A glutamate on one helix of the target, a nucleotide-binding universal stress protein (UspA family) from Sodalis, sits among aromatic and charged side chains of the starting nanobody. All structures and binding outcomes here are predictions drawn from modelled complexes, not measurements.

Target sequence: MAAIKQVLIAYDDSDCAKQALGFACEFVRRFDARLHIVSVCQLPQFGSGTATEMIIENARGIYGKFFDGLKDNPAYRDMDLVKQMEIGNPAEMILHYAESHKIDHIIVGHRGFSNIERWLMGSVARQIIDNAGCPVTVIRESSYSAQ

Starting nanobody: QVQLQESGGGLVMTGGSLRLSCAVSGRTSDIYFMAWFRQAPGKEREFVSGMSVRFGFIYSADSVKDRFTISRDKTKNTVYLQMNSLKPEDTAVYYCAANTSRHPYYRNYVSSFDYWGQGTQVTVSS

Folding the sequences together gives this model.
């Protein structure tokens, strides 16, 4: 197994993604790796340039606030972090980011906002697993906290 | 550095089918996204369907997504547009287009594409 130095967490603010972020932080500490926290602003397939620009600016506000909040959280204080918002199809943008930044491990939540069935993997997670060029860890939402 | 050549256009009856081809040559390793556009007389060129080259994600205009299918043959460096259930409003010049940008978030915009073919006429008669 190659050395793990560049780790990506796909983050969409879902409950599964929040648990996946917690795992990712512990994971990168054990490997002394850089953590890339990557969120994707999903655009409608079609729209006007003005409507598209408004969607992007709104997403920059939301994710920017989240990224800025990480500075104040002790859990992230001494970590080597990269925080990035991408724009486009979530699975496509995560895969392209991973390839271009030589990500050697991807962490995703089992489900995103749209998946309502416990045993069905979200479409983004499935697409990432099907196409990734590196190992993928899928975090299921736990019924129990670590006891 | 990339050349695109469309073929397969022609005259077809309403309800019929056509398959357009786009032969791709030159520096094909730089291509990130391939798409079909069309332009009816007096109208702006509009996005029809496209696909990302590396991972094969497909995008289609709502008006055609149940009738048109984009596909790619990697061994022939050719992109296809299978058009079924054709209607008179599908009459247009169809263009193959390519871009080399990894982040084409305006992928339905003409300005996002670096390379274009010369177009092929599709005419759907009543």
């Amino acid at each position: 197994m190659a050395a793990i130095k560049q780790v990506l967490i796909a983050y969409d603010d879902s409950d599964c993604a929040k648990q996946a972020l917690g795992f990712a932080c512990e994971f990168v500490r054990r490997f002394d790796a850089r953590l890339h926290i990557v969120s994707v602003c999903q655009l409608p397939q079609f729209g006007s340039g003005t409507a598209t620009e408004m969607i992007i600016e709104n997403a920059r506000g939301i994710y920017g606030k989240f990224f800025d909040g990480l500075k104040d959280n002790p859990a992230y204080r001494d970590m080597d972090l990269v925080k990035q918002m991408e724009i486009g199809n979530p699975a496509e943008m995560i895969l392209h980011y991973a390839e271009s930044h030589k990500i050697d491990h991807i962490i995703v939540g089992h489900r995103g906002f749209s998946n309502i069935e416990r045993w069905l993997m979200g479409s983004v997670a499935r697409q990432i697993i099907d196409n990734a060029g590196c190992p993928v860890t899928v975090i299921r939402e736990s019924s129990y906290s670590a006891q | 550095q990339v050349q695109l050549q469309e073929s397969g256009g022609g005259l077809v009856m309403t309800g019929g089918s056509l398959r357009l081809s786009c032969a791709v040559s030159g520096r094909t390793s730089d291509i990130y996204f391939m798409a079909w556009f069309r332009q009816a007389p007096g109208k702006e060129r509009e996005f029809v369907s496209g696909m990302s080259v590396r991972f094969g994600f497909i995008y289609s205009a709502d008006s055609v997504k149940d009738r048109f299918t984009i596909s790619r043959d990697k061994t022939k460096n050719t992109v296809y547009l299978q058009m079924n259930s054709l209607k008179p409003e599908d009459t247009a010049v169809y263009y193959c287009a390519a871009n080399t940008s990894r982040h084409p978030y305006y992928r339905n915009y003409v300005s996002s594409f670096d390379y274009w073919g010369q177009g092929t006429q599709v005419t759907v008669s009543s």

Numbering runs sequentially along each chain, without an antibody scheme. Every change is in the binder, and each design is built on and compared with the current lead, initially the starting nanobody.

What happens to binding when the binder carries p.Phe57Ile + p.Asn108Tyr?

Prediction: It probably deteriorates. In the lead, CDR2's Phe57 lies against target Ala91, Glu92, Leu95 and Gln127, while CDR3's Asn108 touches target Phe46. The variant has no reliable placement, so neither change can be singled out.

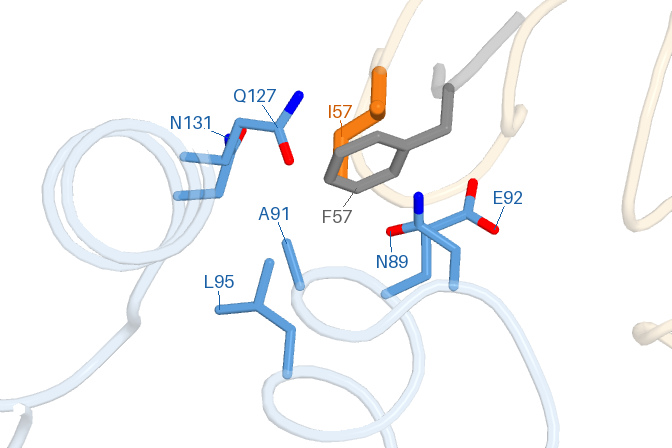
Position 57 in p.Phe57Ile near target Glu92 and Leu95, with the old side chain gray, the new orange and target residues blue. Only one of the repeated predictions is pictured each time, with dashes for its possible hydrogen bonds; the discussion ignores those that don't recur across predictions.

Is the p.Phe57Leu + p.Tyr106Leu + p.Tyr109Trp variant going to bind worse?

Prediction: Yes, far worse. Leucines replace the rings at binder 57 and 106, the latter resting on target Thr52, and a larger ring replaces Tyr109, which only grazes target Gly47 to Gly49. Lost packing may matter, but the modelled complex is too uncertain to tell.

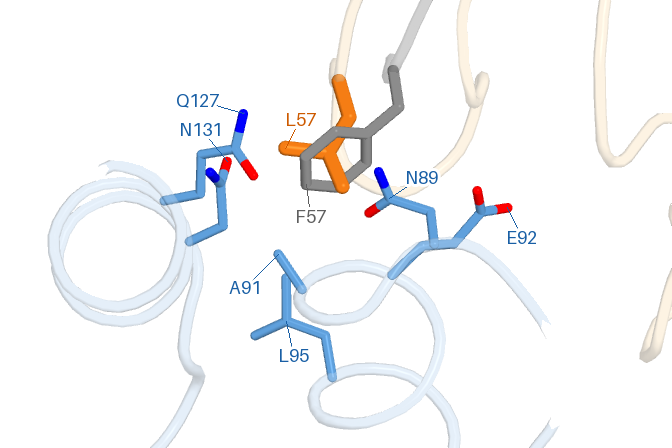
The p.Phe57Leu change near target Ala91, Leu95 and Gln127.

Could you say whether p.Phe57Tyr + p.Asn108Asp is favourable for binding?

Prediction: No, strongly unfavourable. One change adds a hydroxyl near target Leu95, the other a charge beside target Phe46. Burying polar groups can be costly, though no dependable binding geometry emerges to confirm that here.

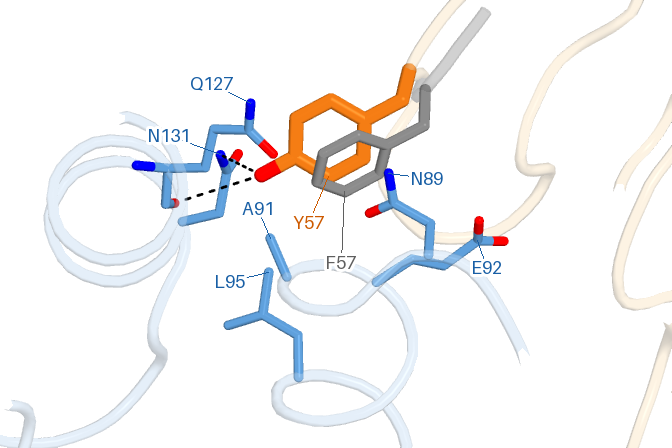
The p.Phe57Tyr change near target Glu92, Leu95 and Gln127.

Consider p.Tyr59Phe + p.Tyr105Trp. Does it raise, lower or preserve binding?

Prediction: It lowers it greatly, leaving the binder's placement unresolved. CDR2's Tyr59 touches target Asn89 and hydrogen-bonds to Glu92, using a hydroxyl that phenylalanine lacks. Tryptophan also adds bulk where CDR3's Tyr105 meets target Ile87. Either could be responsible.

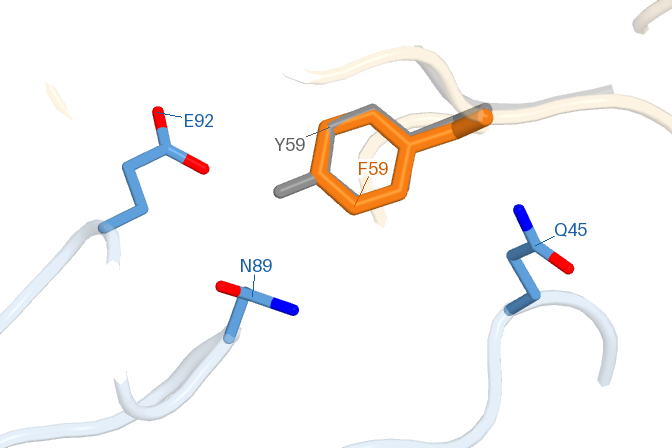
The p.Tyr59Phe change beside target Gln45, Asn89 and Glu92.

Is binding gained or reduced with p.Phe57Glu + p.Arg102Lys?

Prediction: Much reduced, with no convincing complex. Glutamate brings a negative charge near target Glu92, which may repel it. Lysine keeps the charge of CDR3's Arg102 but loses its flat end, a shape suited to its neighbour, target His96.

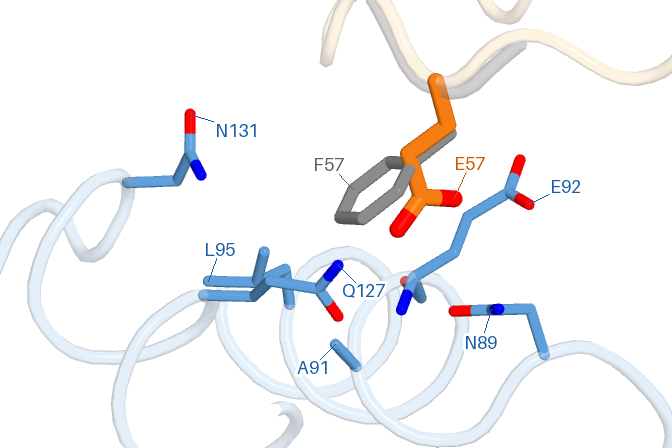
The p.Phe57Glu variant laid onto the earlier design's pose, near target Glu92 and Leu95.

Does p.Phe55Trp + p.Phe57Ala + p.Arg102Pro retain less affinity than the current lead?

Prediction: Yes, far less. CDR2's Phe55, which covers target Leu95, His96 and Asn131, grows, while binder 57 shrinks to a methyl group and 102 becomes rigid. Without a trustworthy arrangement, their effects cannot be separated.

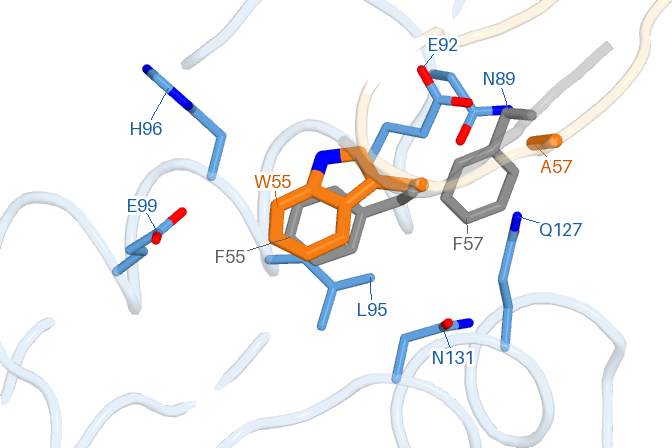
The p.Phe55Trp + p.Phe57Ala changes near target Leu95, His96 and Gln127.

How does binding respond to p.Tyr32Phe + p.Phe57His + p.Arg102Lys?

Prediction: It probably deteriorates sharply. CDR1's Tyr32 and CDR3's Arg102 both lean on target His96, and both are altered as binder 57 turns more polar. The variant finds no clear position, so its new contacts are unknown.

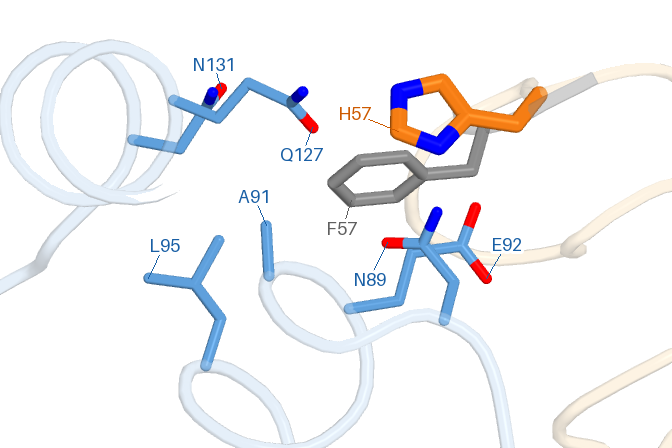
The p.Phe57His change near target Ala91, Glu92 and Leu95.

Will p.His103Asp + p.Asn108Tyr + p.Tyr109Lys bind worse?

Prediction: No, about equally, so the lead stays. Binder 103 and 109 lose only glancing contacts, with target Met93 and the Gly47 to Gly49 stretch respectively. Binder Tyr108 keeps target Phe46 and adds Gln45, while binder Tyr105 reaches target Thr52. These CDR3 positions appear tolerant.

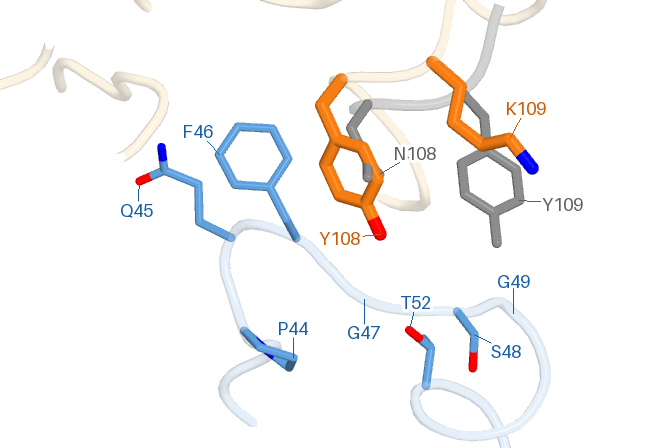
The p.Asn108Tyr + p.Tyr109Lys changes beside target Gln45, Phe46 and Ser48.

Would p.Arg54Lys + p.Phe57Leu + p.Tyr109Val be favourable?

Prediction: No, highly unfavourable. CDR2's Arg54 touches target His96 and forms a salt bridge with Glu99. Lysine keeps the charge with less reach, while binder 57 and 109 lose their rings. No settled complex shows which matters.

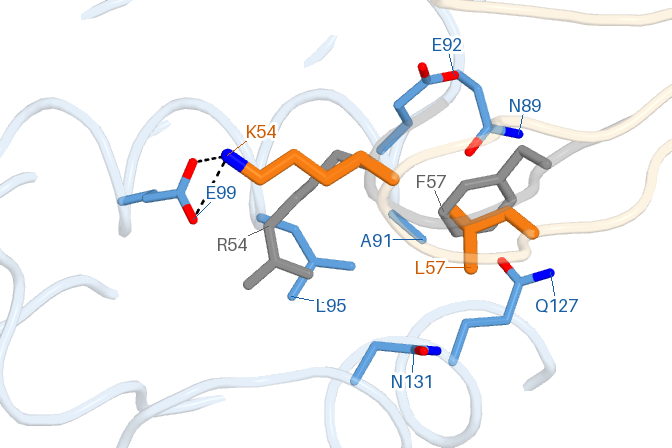
The p.Phe57Leu + p.Arg54Lys changes near target Leu95 and Glu99.

Take p.Ser52Pro + p.Gly56Asn + p.Phe57Ile. Is binding raised, lowered or preserved?

Prediction: Greatly raised, and this becomes the current lead. In CDR2, Pro52 presses against target Glu92, which serine only brushed. Binder Asn56 gains a backbone hydrogen bond with target Asn131, and Ile57 keeps target Glu92 and Gln127 but leaves Ala91 and Leu95.

Binder Tyr32 now hydrogen-bonds to target Glu92, Arg102 to His96, and binder Pro104 meets target Gly88. Binder Ala61 and Tyr106 release target Phe46 and Thr52. Since Ile57 also appeared in a weaker design, its value seems to depend on context, perhaps a loop shaped by proline and the loss of glycine.

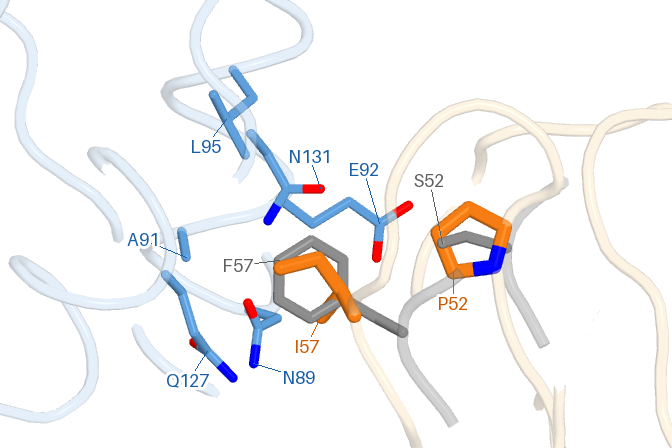
The p.Phe57Ile + p.Ser52Pro changes near target Glu92 and Gln127.

Does p.Phe55Val + p.Tyr105Gln gain or lose binding?

Prediction: It loses a great deal. Binder Val55 holds target Leu95 and His96 but no longer reaches Glu99 or Asn131. Binder Gln105 keeps target Leu43 but drops Ile56 and Ile87. Binder Asn56 adds a hydrogen bond and Ile57 reaches target Leu95, apparently too little to replace the broad rings.

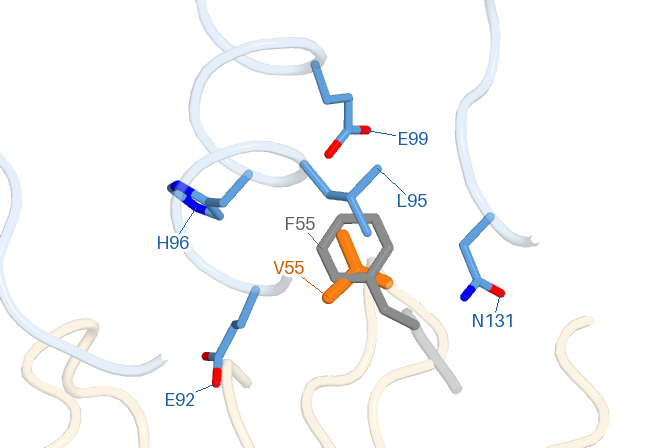
The p.Phe55Val change near target Leu95, His96, Glu99 and Asn131.

Is affinity lower than the lead's with p.Pro52Tyr + p.Ile57His + p.Ile58Gln?

Prediction: Yes, much lower, and the binder's position becomes uncertain. Binder Pro52 and Ile57 both sit against target Glu92, so rings may crowd it or reshape CDR2. Binder Ile58 only skims target Gln45.

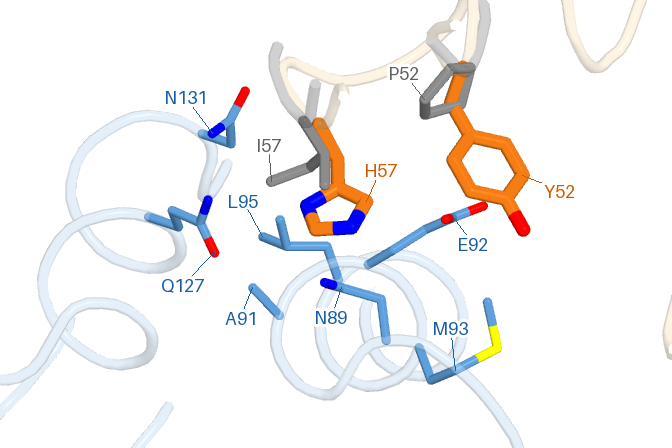
The p.Ile57His + p.Pro52Tyr changes laid onto the earlier design's pose, near target Glu92 and Gln127.

What becomes of binding with p.Arg102Ser + p.Tyr106Arg?

Prediction: It probably improves, and both changes enter the current lead. Binder Ser102 gives up arginine's salt bridge with target Glu86 but still touches and hydrogen-bonds to His96, which binder Tyr32 now also contacts. Binder Arg106 makes no lasting contact where tyrosine grazed target Gly47 and Gly49. A smaller residue at 102 may leave room for Tyr32, though neither change is tested alone.

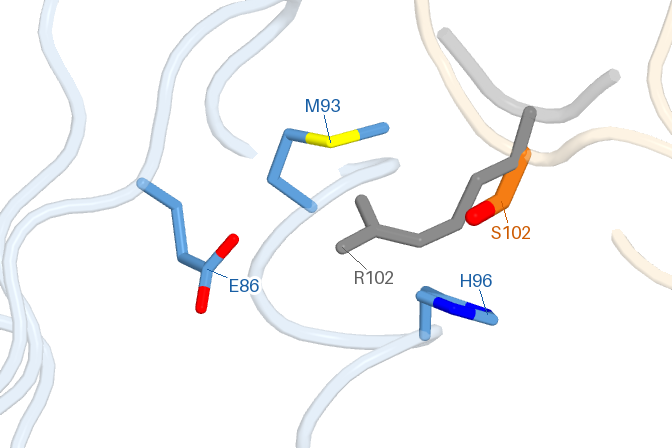
The p.Arg102Ser change near target Glu86, Met93 and His96.

Is p.Pro52Arg + p.Arg54Ala + p.Ser102Tyr going to bind worse?

Prediction: Yes, far worse. Binder Arg52 gains a salt bridge with target Glu92 and a hydrogen bond to His96, and binder Tyr102 hydrogen-bonds to Glu92 instead of His96. But binder Ala54 abandons the salt bridge with target Glu99, and binder Tyr32 loses Glu92 and His96. The bulky newcomers seem to displace a useful partner.

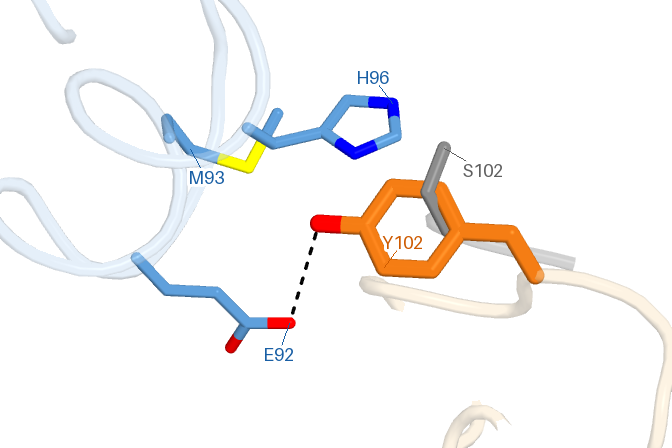
The p.Ser102Tyr change near target Glu92, Met93 and His96.

Could you say whether p.Tyr32Lys + p.Tyr109Leu favours binding?

Prediction: No, it is very unfavourable. Despite its complementary charge, binder Lys32 keeps neither tyrosine's hydrogen bond to target Glu92 nor its packing there and at His96. Binder 109 loses just a faint touch on target Ser48, making 32 the likelier cause. Binder Phe47, Tyr59 and Ser102 also lose interactions.

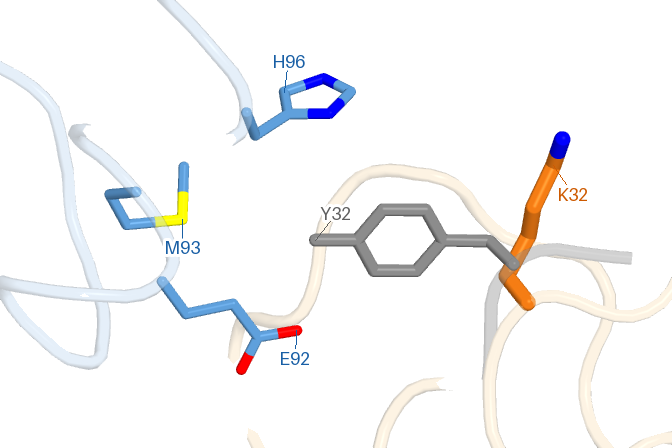
The p.Tyr32Lys change near target Glu92, Met93 and His96.

Consider p.Val53Trp + p.Phe55Trp + p.Ser102Pro. Does binding rise, fall or hold?

Prediction: It roughly holds, and the lead stays. Binder 53 remains out of steady contact. Binder Trp55 keeps phenylalanine's partners, adds target Glu92 and hydrogen-bonds to Glu99. Binder Pro102 touches target His96 without serine's hydrogen bond, and binder Tyr32 slips off that histidine. Gains and losses may cancel.

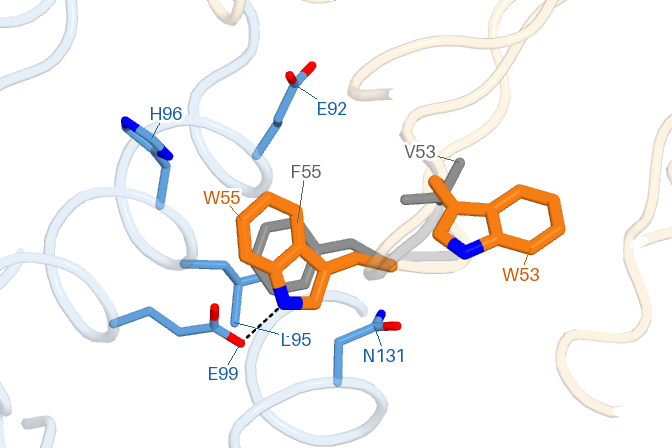
The p.Phe55Trp + p.Val53Trp changes near target Leu95, His96 and Glu99.

Is binding gained or reduced with p.Asn56Leu + p.Ser102Gln + p.Tyr105Met?

Prediction: Reduced. Binder Leu56 preserves the backbone hydrogen bond with target Asn131, and binder Gln102 preserves serine's interactions with target His96. Binder Met105 trades target Leu43 and Ile87 for Thr52 and Ile56, making the lost ring a plausible cause.

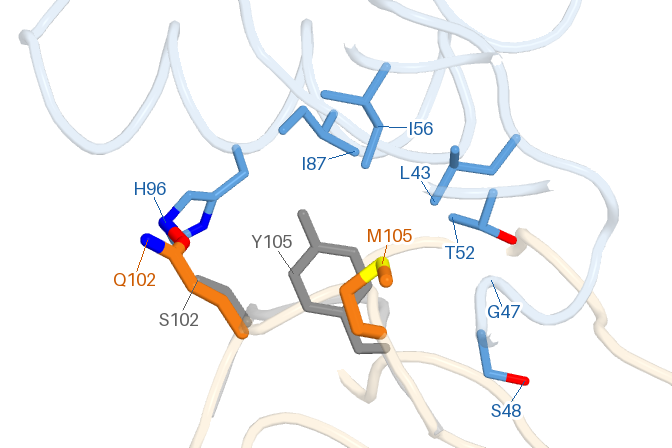
The p.Tyr105Met + p.Ser102Gln changes near target Leu43, Ile87 and His96.

The best design overall carries p.Ser52Pro + p.Gly56Asn + p.Phe57Ile + p.Arg102Ser + p.Tyr106Arg. It is predicted to bind far better than the start, with moderate confidence in its interface.

Final nanobody: QVQLQESGGGLVMTGGSLRLSCAVSGRTSDIYFMAWFRQAPGKEREFVSGMPVRFNIIYSADSVKDRFTISRDKTKNTVYLQMNSLKPEDTAVYYCAANTSSHPYRRNYVSSFDYWGQGTQVTVSS

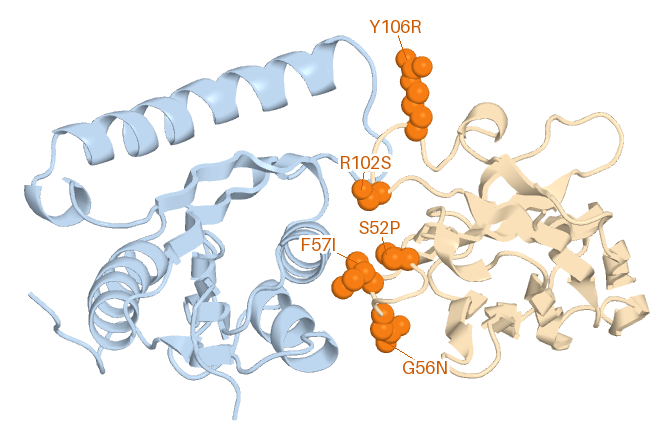
The final complex, with the target pale blue, the binder pale orange and side chains differing from the start as orange spheres.

What does this target want from a binder? The predictions favour surrounding target Glu92 with hydrogen bonds from binder Tyr32 and Tyr59, a salt bridge from Arg107, and compact packing from Pro52 and Ile57, a pair that succeeds alongside Asn56. They favour a large aromatic at binder 55 over target Leu95 and His96, arginine at 54 facing target Glu99, a small hydrogen-bonding residue at 102 beside His96, and tyrosine at 105 against target Leu43 and Ile87. Binder Phe47 and Asn108 cover target Phe46, while binder 53, 103, 108 and 109 appear more forgiving.

The predictions argue against bulky residues at binder 52, charged or polar ones at 57, and giving up the rings at 32, 55 or 105. Because every design combines changes, each preference remains an inference.